# Nanobody substitutions against a DUF4286 family protein

Target, DUF4286 family protein from Planctomycetota: MPRVSYTVTATLPDQPTRLDFVRWLKQGHTDAVICGGAASVEIVVIEEPASPPMVQVRYVFPDRTAYDRYVQHFAPALRAEGLRMFGPEKGVSMSRHLGTIQ

Starting nanobody, numbered sequentially along the chain: QVQLQESGGGLVQAGGSLRLSCKASGIINLIGYTTWYRQAPGKERELVALIFRTGRINTVDSVKGRFTISRDNVQNTVYLEMNNLKPEDTAVYYCNAFSEVSDRYYWGQGTQVTVSS

Co-folded model of the target and the binder:
């Protein structure tokens, strides 16, 4: 089965919030997603365009079954964590894209 | 605020076993997950195993089948059972907990594991 790309794009209100977001991702959050079934992660600070401040978190899952298991058993708690820390009241918006790696 | 204390490290011969403990105290309700990391001299800290509050676990491939993570909710302790130890398992082992009450990560001070050939 082909690998799956799962990308979260966060748009942040300012540079300090972006730095806090990257720190939070590195302190344990992306490791928890790995333990939930992702094979790898890249945390990408978007430099162009420079505004608004953006970060992409790019996960790869080994196959669709691994991704579906992650969504069923792990994603609700991990997405809630992100919403509590970096939700709309903090000026953060997020979009998500799921794709099949060719 | 959460305090974590690791214990159970030591010197062991290759092929041996150790059980590490990570005891949590303080405001410990709603810890979302607890993670074991290790860091060998001159290397970056690496993920070893994680247990979610739901009880679901994961271990990284390099230790799968040899290490087991578990939790005692009465003692507020997370364990790492390490079997068939190899010299490459030599590292300082750290536990880390995410609190859903404070939305913060907390670290223990670490415990040394040394595996001799």
């Amino acid at each position: 089965m082909p690998r799956v790309s799962y990308t979260v794009t966060a748009t942040l209100p300012d540079q300090p919030t972006r730095l806090d977001f990257v720190r939070w991702l590195k302190q344990g959050h992306t490791d928890a997603v790995i333990c939930g079934g992702a094979a790898s992660v890249e945390i990408v600070v978007i430099e162009e365009p420079a505004s608004p401040p953006m970060v992409q978190v790019r996960y790869v899952f080994p196959d669709r079954t691994a991704y579906d298991r992650y969504v069923q058993h792990f994603a609700p708690a991990l997405r809630a964590e992100g919403l509590r820390m970096f939700g709309p009241e903090k000026g953060v918006s997020m979009s998500r894209h799921l794709g099949t790696i060719q | 605020q959460v305090q974590l204390q690791e214990s159970g490290g030591g010197l062991v011969q290759a092929g041996g076993s150790l059980r590490l403990s990570c005891k949590a105290s303080g405001i410990i309700n709603l810890i979302g997950y607890t993670t074991w990391y290790r860091q060998a001299p001159g290397k970056e800290r690496e993920l070893v195993a994680l247990i979610f509050r739901t009880g679901r676990i994961n271990t990284v491939d390099s230790v799968k089948g040899r290490f087991t993570i578990s939790r005692d909710n009465v003692q507020n302790t997370v364990y790492l059972e390490m079997n068939n130890l190899k010299p490459e398992d030599t590292a300082v082992y750290y536990c880390n907990a995410f609190s859903e009450v404070s939305d913060r990560y907390y670290w223990g001070q670490g415990t040394q594991v040394t595996v001799s050939s």

Every structure and every binding outcome below is computed by a model; none has been measured.

## N58V

Does the N58V variant bind the target more tightly than the parent sequence, the best design so far? No, it is predicted to bind far less tightly, so N58 stays. This CDR2 asparagine packs against the target's C35 and its side chain hydrogen-bonds to the C35 backbone. Valine is similar in size but has no polar group to make that bond, which probably accounts for much of the loss. The model settles on no reliable pose for V58, so its own contacts can't be read.

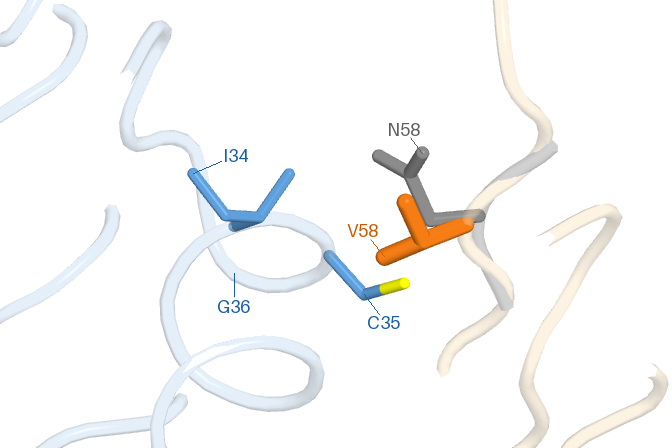
Close-up of N58V laid onto the earlier design's pose, with the old side chain gray, the new one orange and target residues I34, C35 and G36 blue. Throughout, dashed lines are the polar contacts of just the one model drawn; the text counts only contacts that most of the models share.

## N96R and D103R

Are N96R and D103R, both in CDR3, tolerated together without loss of affinity? No, some affinity is predicted to be lost, and the parent sequence is unchanged. N96 has only a marginal contact with the target's Q27, while R96 forms a salt bridge with the target's E81. D103 starts out in a salt bridge with the target's R84. R103 still packs there, and its backbone hydrogen-bonds to R84, but two positive charges now meet, a likely cost. The whole pose also shifts, and the binder's Y37 and L47 lose contacts, so neither substitution can be blamed alone.

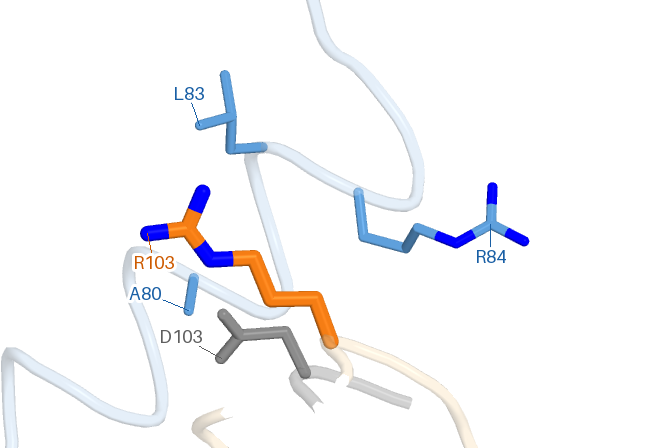
Close-up of D103R, with the old binder laid onto the new pose and target residues A80, L83 and R84 drawn.

## N96R

Could N96R on its own boost the binder's affinity for the target? No, it likely reduces binding, and by a large margin in the prediction. The parent sequence keeps N96. With no dependable pose for R96, the contacts don't explain the result. The salt bridge to the target's E81 seen in the previous round can't be assumed here.

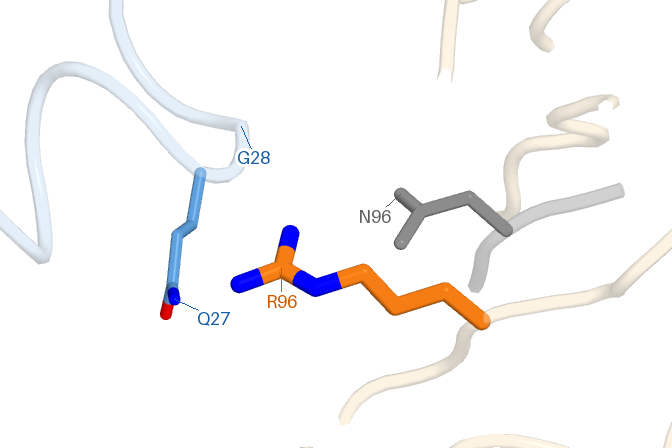
Close-up of N96R, with target residues Q27 and G28 drawn.

## Y33K and D103R

Does pairing Y33K with D103R hurt the binder's binding? Yes, the pair is predicted to bind less well, and neither change is kept. Y33, in CDR1, packs on the target's A32 and L78 and hydrogen-bonds to its E81. K33 keeps the packing and turns the hydrogen bond into a salt bridge, so the local picture looks sound. At 103, though, the salt bridge with the target's R84 is gone, and the arginine sits near K90, another positive charge. That repulsion may contribute, as may F52's lost packing on the target's A32 and C35.

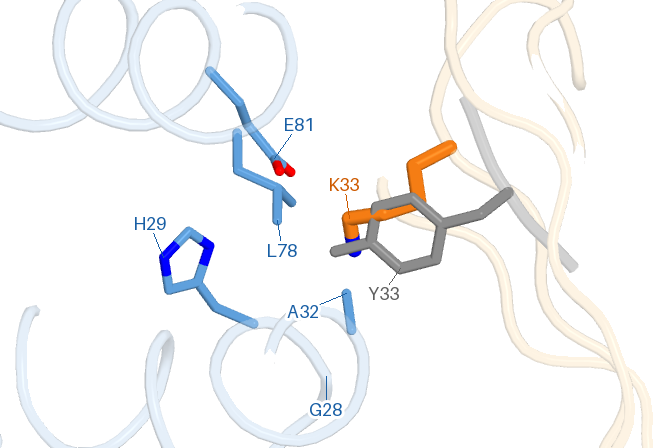
Close-up of Y33K, with target residues G28, H29, A32, L78 and E81 drawn.

## N58D and Y105R

Does the variant carrying N58D and Y105R bind more tightly than the parent sequence? No, the model ranks it far weaker, and both original residues remain. N58 is the CDR2 residue bonded to the C35 backbone. Y105, in CDR3, packs on the target's Q27 and G28 and hydrogen-bonds to E81 and the backbone of H29. Arginine could in principle attract E81, but it lacks tyrosine's aromatic ring, which may matter here. No trustworthy pose emerges, and the two effects can't be separated.

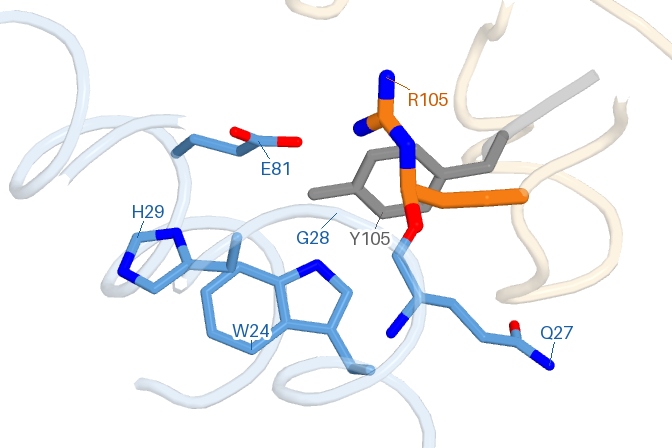
Close-up of Y105R, with target residues W24, Q27, G28, H29 and E81 drawn.

## Y33K

Is Y33K tolerated by itself without loss of affinity? No, a large loss is predicted, so Y33 stays. Tyrosine offers the target both an aromatic face, against A32 and L78, and a hydrogen bond to E81. Lysine can answer E81's charge but has no ring to lay against the nonpolar residues, a plausible reason for the drop. The pose is too uncertain to show which contacts survive.

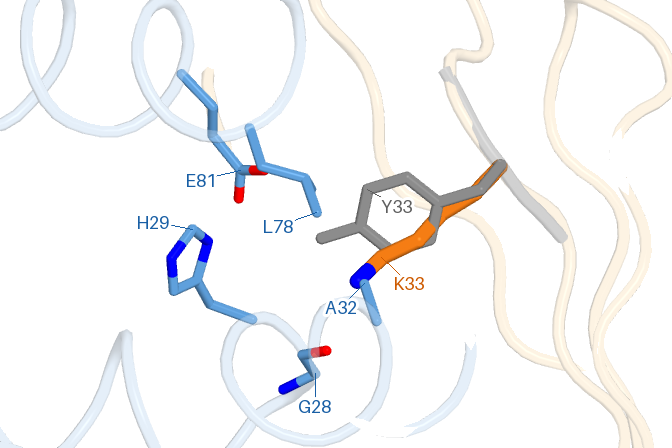
Close-up of Y33K laid onto the earlier design's pose, with target residues G28, H29, A32, L78 and E81 drawn.

## Y33K and F52L

Could Y33K joined by F52L boost the binder's affinity? No, binding is expected to fall sharply, and the parent sequence stands. F52, in CDR2, packs on the target's A32, C35 and F74. Leucine is still hydrophobic but loses the aromatic ring. Since Y33K alone also fares very badly, this round says little about F52L, and the model again gives no usable pose.

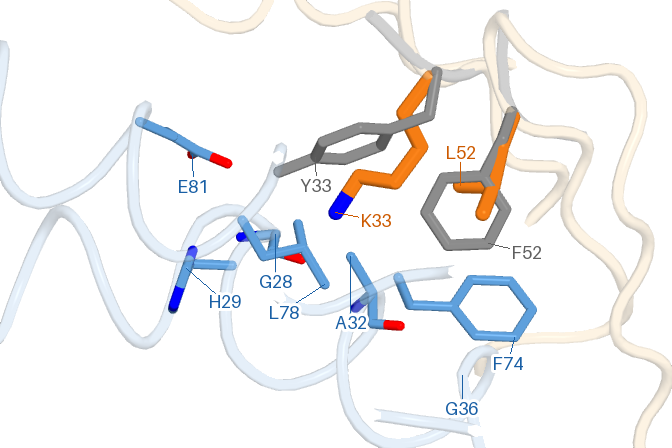
Close-up of Y33K and F52L laid onto the earlier design's pose, with target residues G28, H29, A32, G36, F74, L78 and E81 drawn.

## F98I and Y105D

Does combining F98I with Y105D hurt binding? Yes, severely, according to the prediction, and neither is adopted. F98, in CDR3, packs on the target's E81, the same residue to which Y105 hydrogen-bonds. Aspartate at 105 would bring a negative charge towards the negative E81, so repulsion is a reasonable suspect. F98I's share is unknown, and the contacts of both new residues remain unresolved.

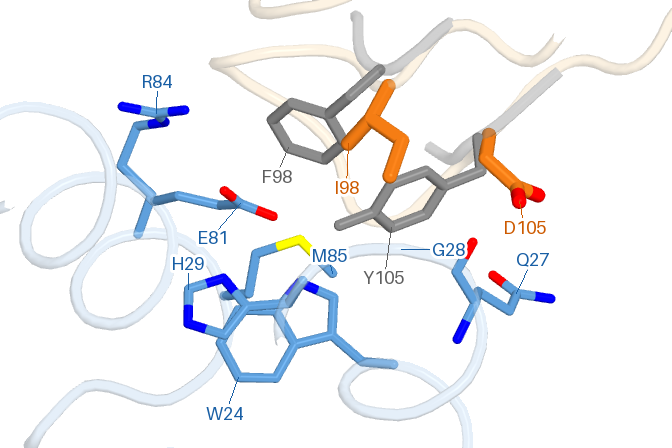
Close-up of Y105D and F98I laid onto the earlier design's pose, with target residues W24, Q27, G28, H29, E81, R84 and M85 drawn.

## L50Y and F52W

Does the variant with L50Y and F52W bind more tightly than the parent sequence? No, far less tightly in the model's estimate, and L50 and F52 are retained. Both CDR2 side chains pack on the target's A32 and C35, and F52 also reaches F74. Each replacement is bulkier, so crowding may be the problem, though without a firm pose this stays a guess, and the round can't say which residue matters more.

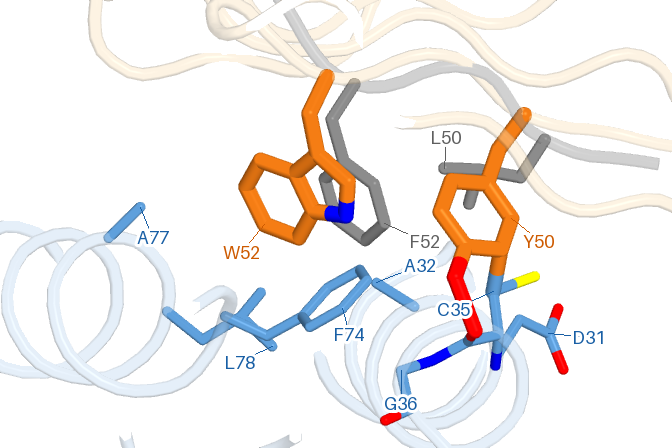
Close-up of F52W and L50Y, with target residues D31, A32, C35, G36, F74, A77 and L78 drawn.

## L50N

Is L50N tolerated without loss of affinity? No, affinity is predicted to drop steeply, and L50 stays. Here the change stands alone: a hydrophobic leucine, packed on the target's A32 and C35, gives way to a polar asparagine. Putting a polar group against these largely nonpolar neighbours probably costs binding. The model finds no settled pose to confirm it.

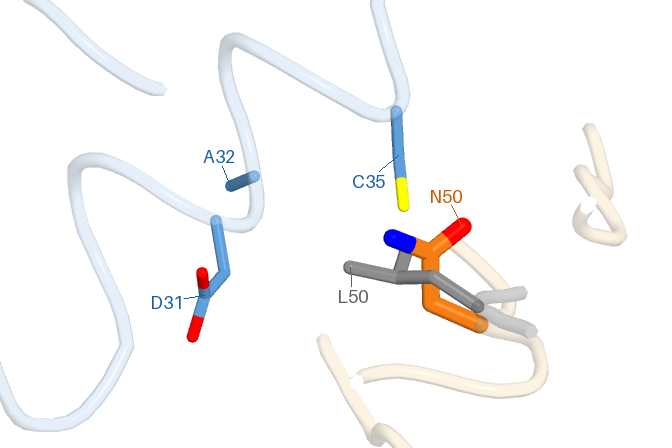
Close-up of L50N, with target residues D31, A32 and C35 drawn.

## L30G and R56V

Could L30G together with R56V boost the binder's affinity? Yes, it likely does: the pair is predicted to bind better, and G30 and V56 both enter the parent sequence. In CDR2, R56 packs on the target's H73 and F74 and hydrogen-bonds to H73. V56 gives up the bond but keeps the packing, and a small hydrophobic side chain plausibly suits F74. Residue 30, in CDR1, has no steady target contact before or after, so its contribution can't be isolated.

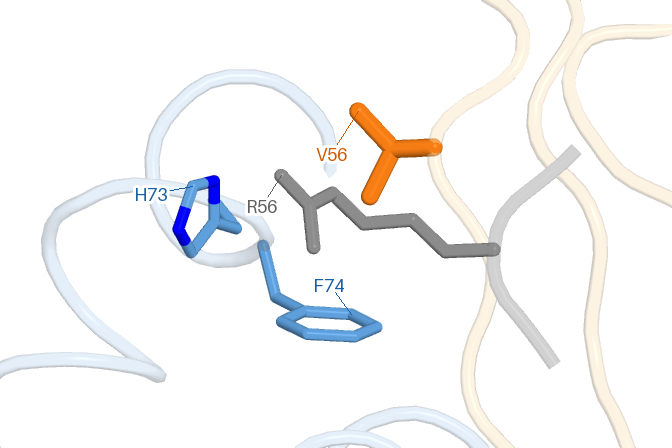
Close-up of R56V, with target residues H73 and F74 drawn.

## F52V

Does F52V hurt the binder's binding? No, it helps in the prediction, and V52 joins the parent sequence. In this parent, F52 packs on the target's F74, A77 and L78, while V52 keeps only F74. Local contact therefore shrinks as predicted binding improves. Around it, L50 gains packing on F74 and L47 on A32, although Y37 loses its contacts with D31. The smaller side chain may give its neighbours room to settle.

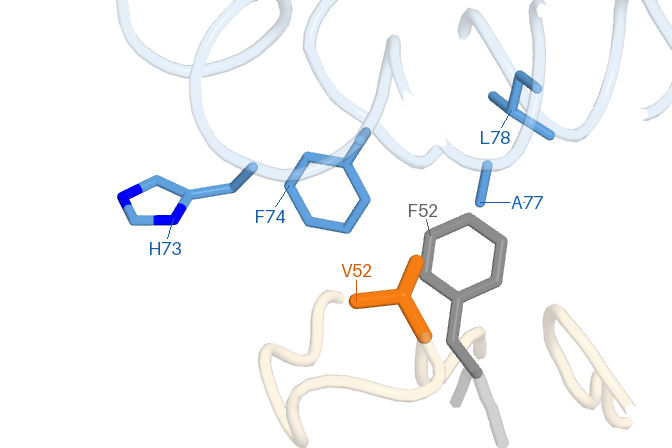
Close-up of F52V, with target residues H73, F74, A77 and L78 drawn.

## F98D and D103A

Does the variant with F98D and D103A bind more tightly than the parent sequence? No, it is predicted to be much weaker, and F98 and D103 remain. F98 packs on the target's E81, R84 and M85. D98 gains a salt bridge with R84 but sits close to E81, where like charges should repel. A103, meanwhile, loses D103's salt bridge with R84 and has only a faint contact with M85. Either change could be responsible.

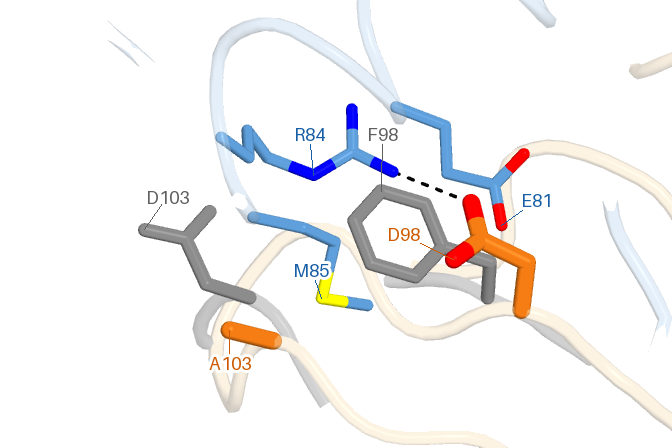
Close-up of F98D and D103A, with target residues E81, R84 and M85 drawn.

## N96R and D103R, with G30, V52 and V56 in place

Are N96R and D103R tolerated together in this newer parent sequence? Yes, and predicted affinity even improves, so R96 and R103 are carried forward. The same pair was predicted to weaken the starting design. Now R96's side chain hydrogen-bonds to the backbone of the target's Q27. R103 still sits near the positive R84 and K90, but it also forms a salt bridge with the target's E89, which may offset that repulsion. The benefit belongs to the pair in this setting.

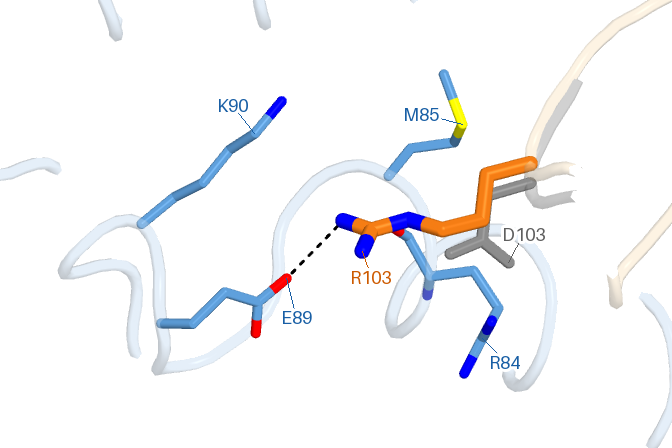
Close-up of D103R, with target residues R84, M85, E89 and K90 drawn.

## V52L and V56L

Could V52L with V56L boost the binder's affinity? No, a large loss is predicted, and both valines stay. V52 packs on the target's F74 and A77, whereas L52 makes only glancing contact there. L56 holds on to H73 but loses F74. The bulkier side chains touch less, not more, so they may fit this patch poorly. Which leucine does more harm is unresolved.

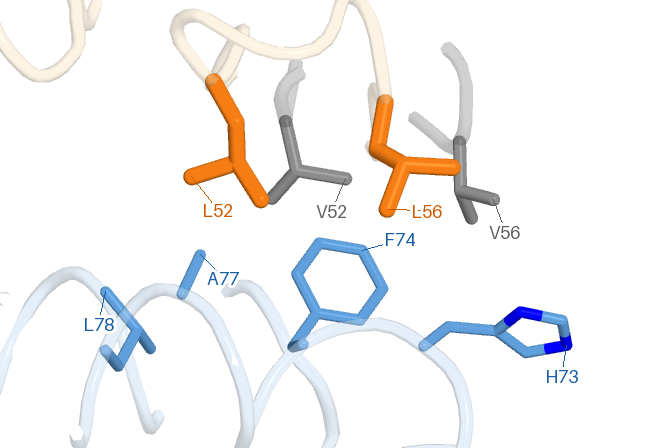
Close-up of V52L and V56L, with target residues H73, F74, A77 and L78 drawn.

## G32W and F98G

Does swapping in G32W and F98G hurt binding? No, predicted binding is essentially unchanged, and the parent sequence keeps G32 and F98. G98 abandons the packing on the target's E81 and M85. W32, in CDR1, packs on A80, E81, R84 and M85, where G32 had only a slight contact with A77. The large aromatic side chain plausibly makes up for the missing phenylalanine.

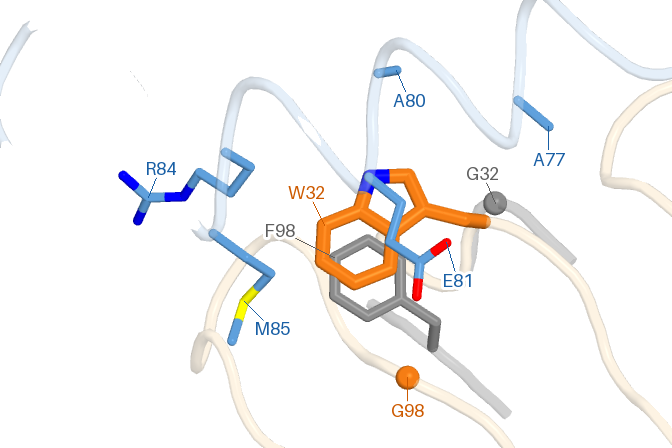
Close-up of G32W and F98G, with target residues A77, A80, E81, R84 and M85 drawn.

## V56M and F98V

Does the variant with V56M and F98V bind more tightly than the parent sequence? No, less tightly, the model predicts, and neither is kept. M56 still packs on the target's H73 and F74. V98 keeps E81 but loses M85, perhaps because valine is smaller than phenylalanine. R96 also loses its bond to the Q27 backbone, so the cause can't be pinned to one substitution.

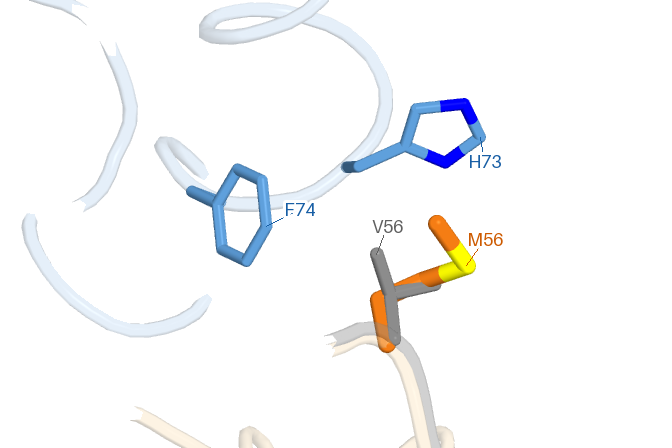
Close-up of V56M, with target residues H73 and F74 drawn.

## The best design

The overall best is the parent sequence left after the last round. It carries L30G, F52V, R56V, N96R and D103R, and is predicted to bind far better than the start.

Best design: QVQLQESGGGLVQAGGSLRLSCKASGIINGIGYTTWYRQAPGKERELVALIVRTGVINTVDSVKGRFTISRDNVQNTVYLEMNNLKPEDTAVYYCRAFSEVSRRYYWGQGTQVTVSS

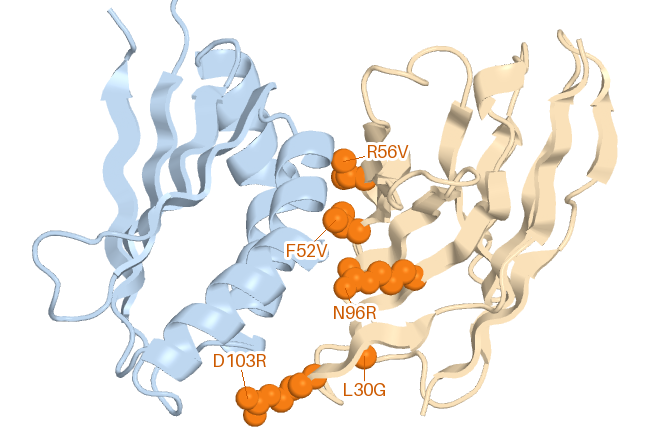
The whole final complex, with the target pale blue, the binder pale orange and the side chains that differ from the start shown as orange spheres.

## What this target wants from a binder

The predictions favor a compact, hydrophobic CDR2 against the target's C35, H73, F74 and A77. Leucine suits position 50, where asparagine alone is costly. Valine is the best choice tried at 52 and, within paired changes, at 56; larger replacements there did not help. Amid these, N58 should keep its side-chain bond to the C35 backbone: valine alone loses heavily.

Around the target's E81, the predictions favor tyrosine at 33, since lysine fails alone and in both pairs. Tyrosine at 105 also looks worth keeping, though its replacements were only tested alongside others. An aromatic side chain near E81 and M85 seems useful, from F98 or possibly from W32. Aspartate at 98 or 105 is best avoided, with the caution that each came with a second change.

Charge at 96 and 103 depends on context. Two arginines are favored with G30, V52 and V56 in place, but not in the starting design, where R96 alone is poor. The broader lesson is to retest a substitution when its surroundings change, and to judge a side chain by its fit as well as by its number of contacts.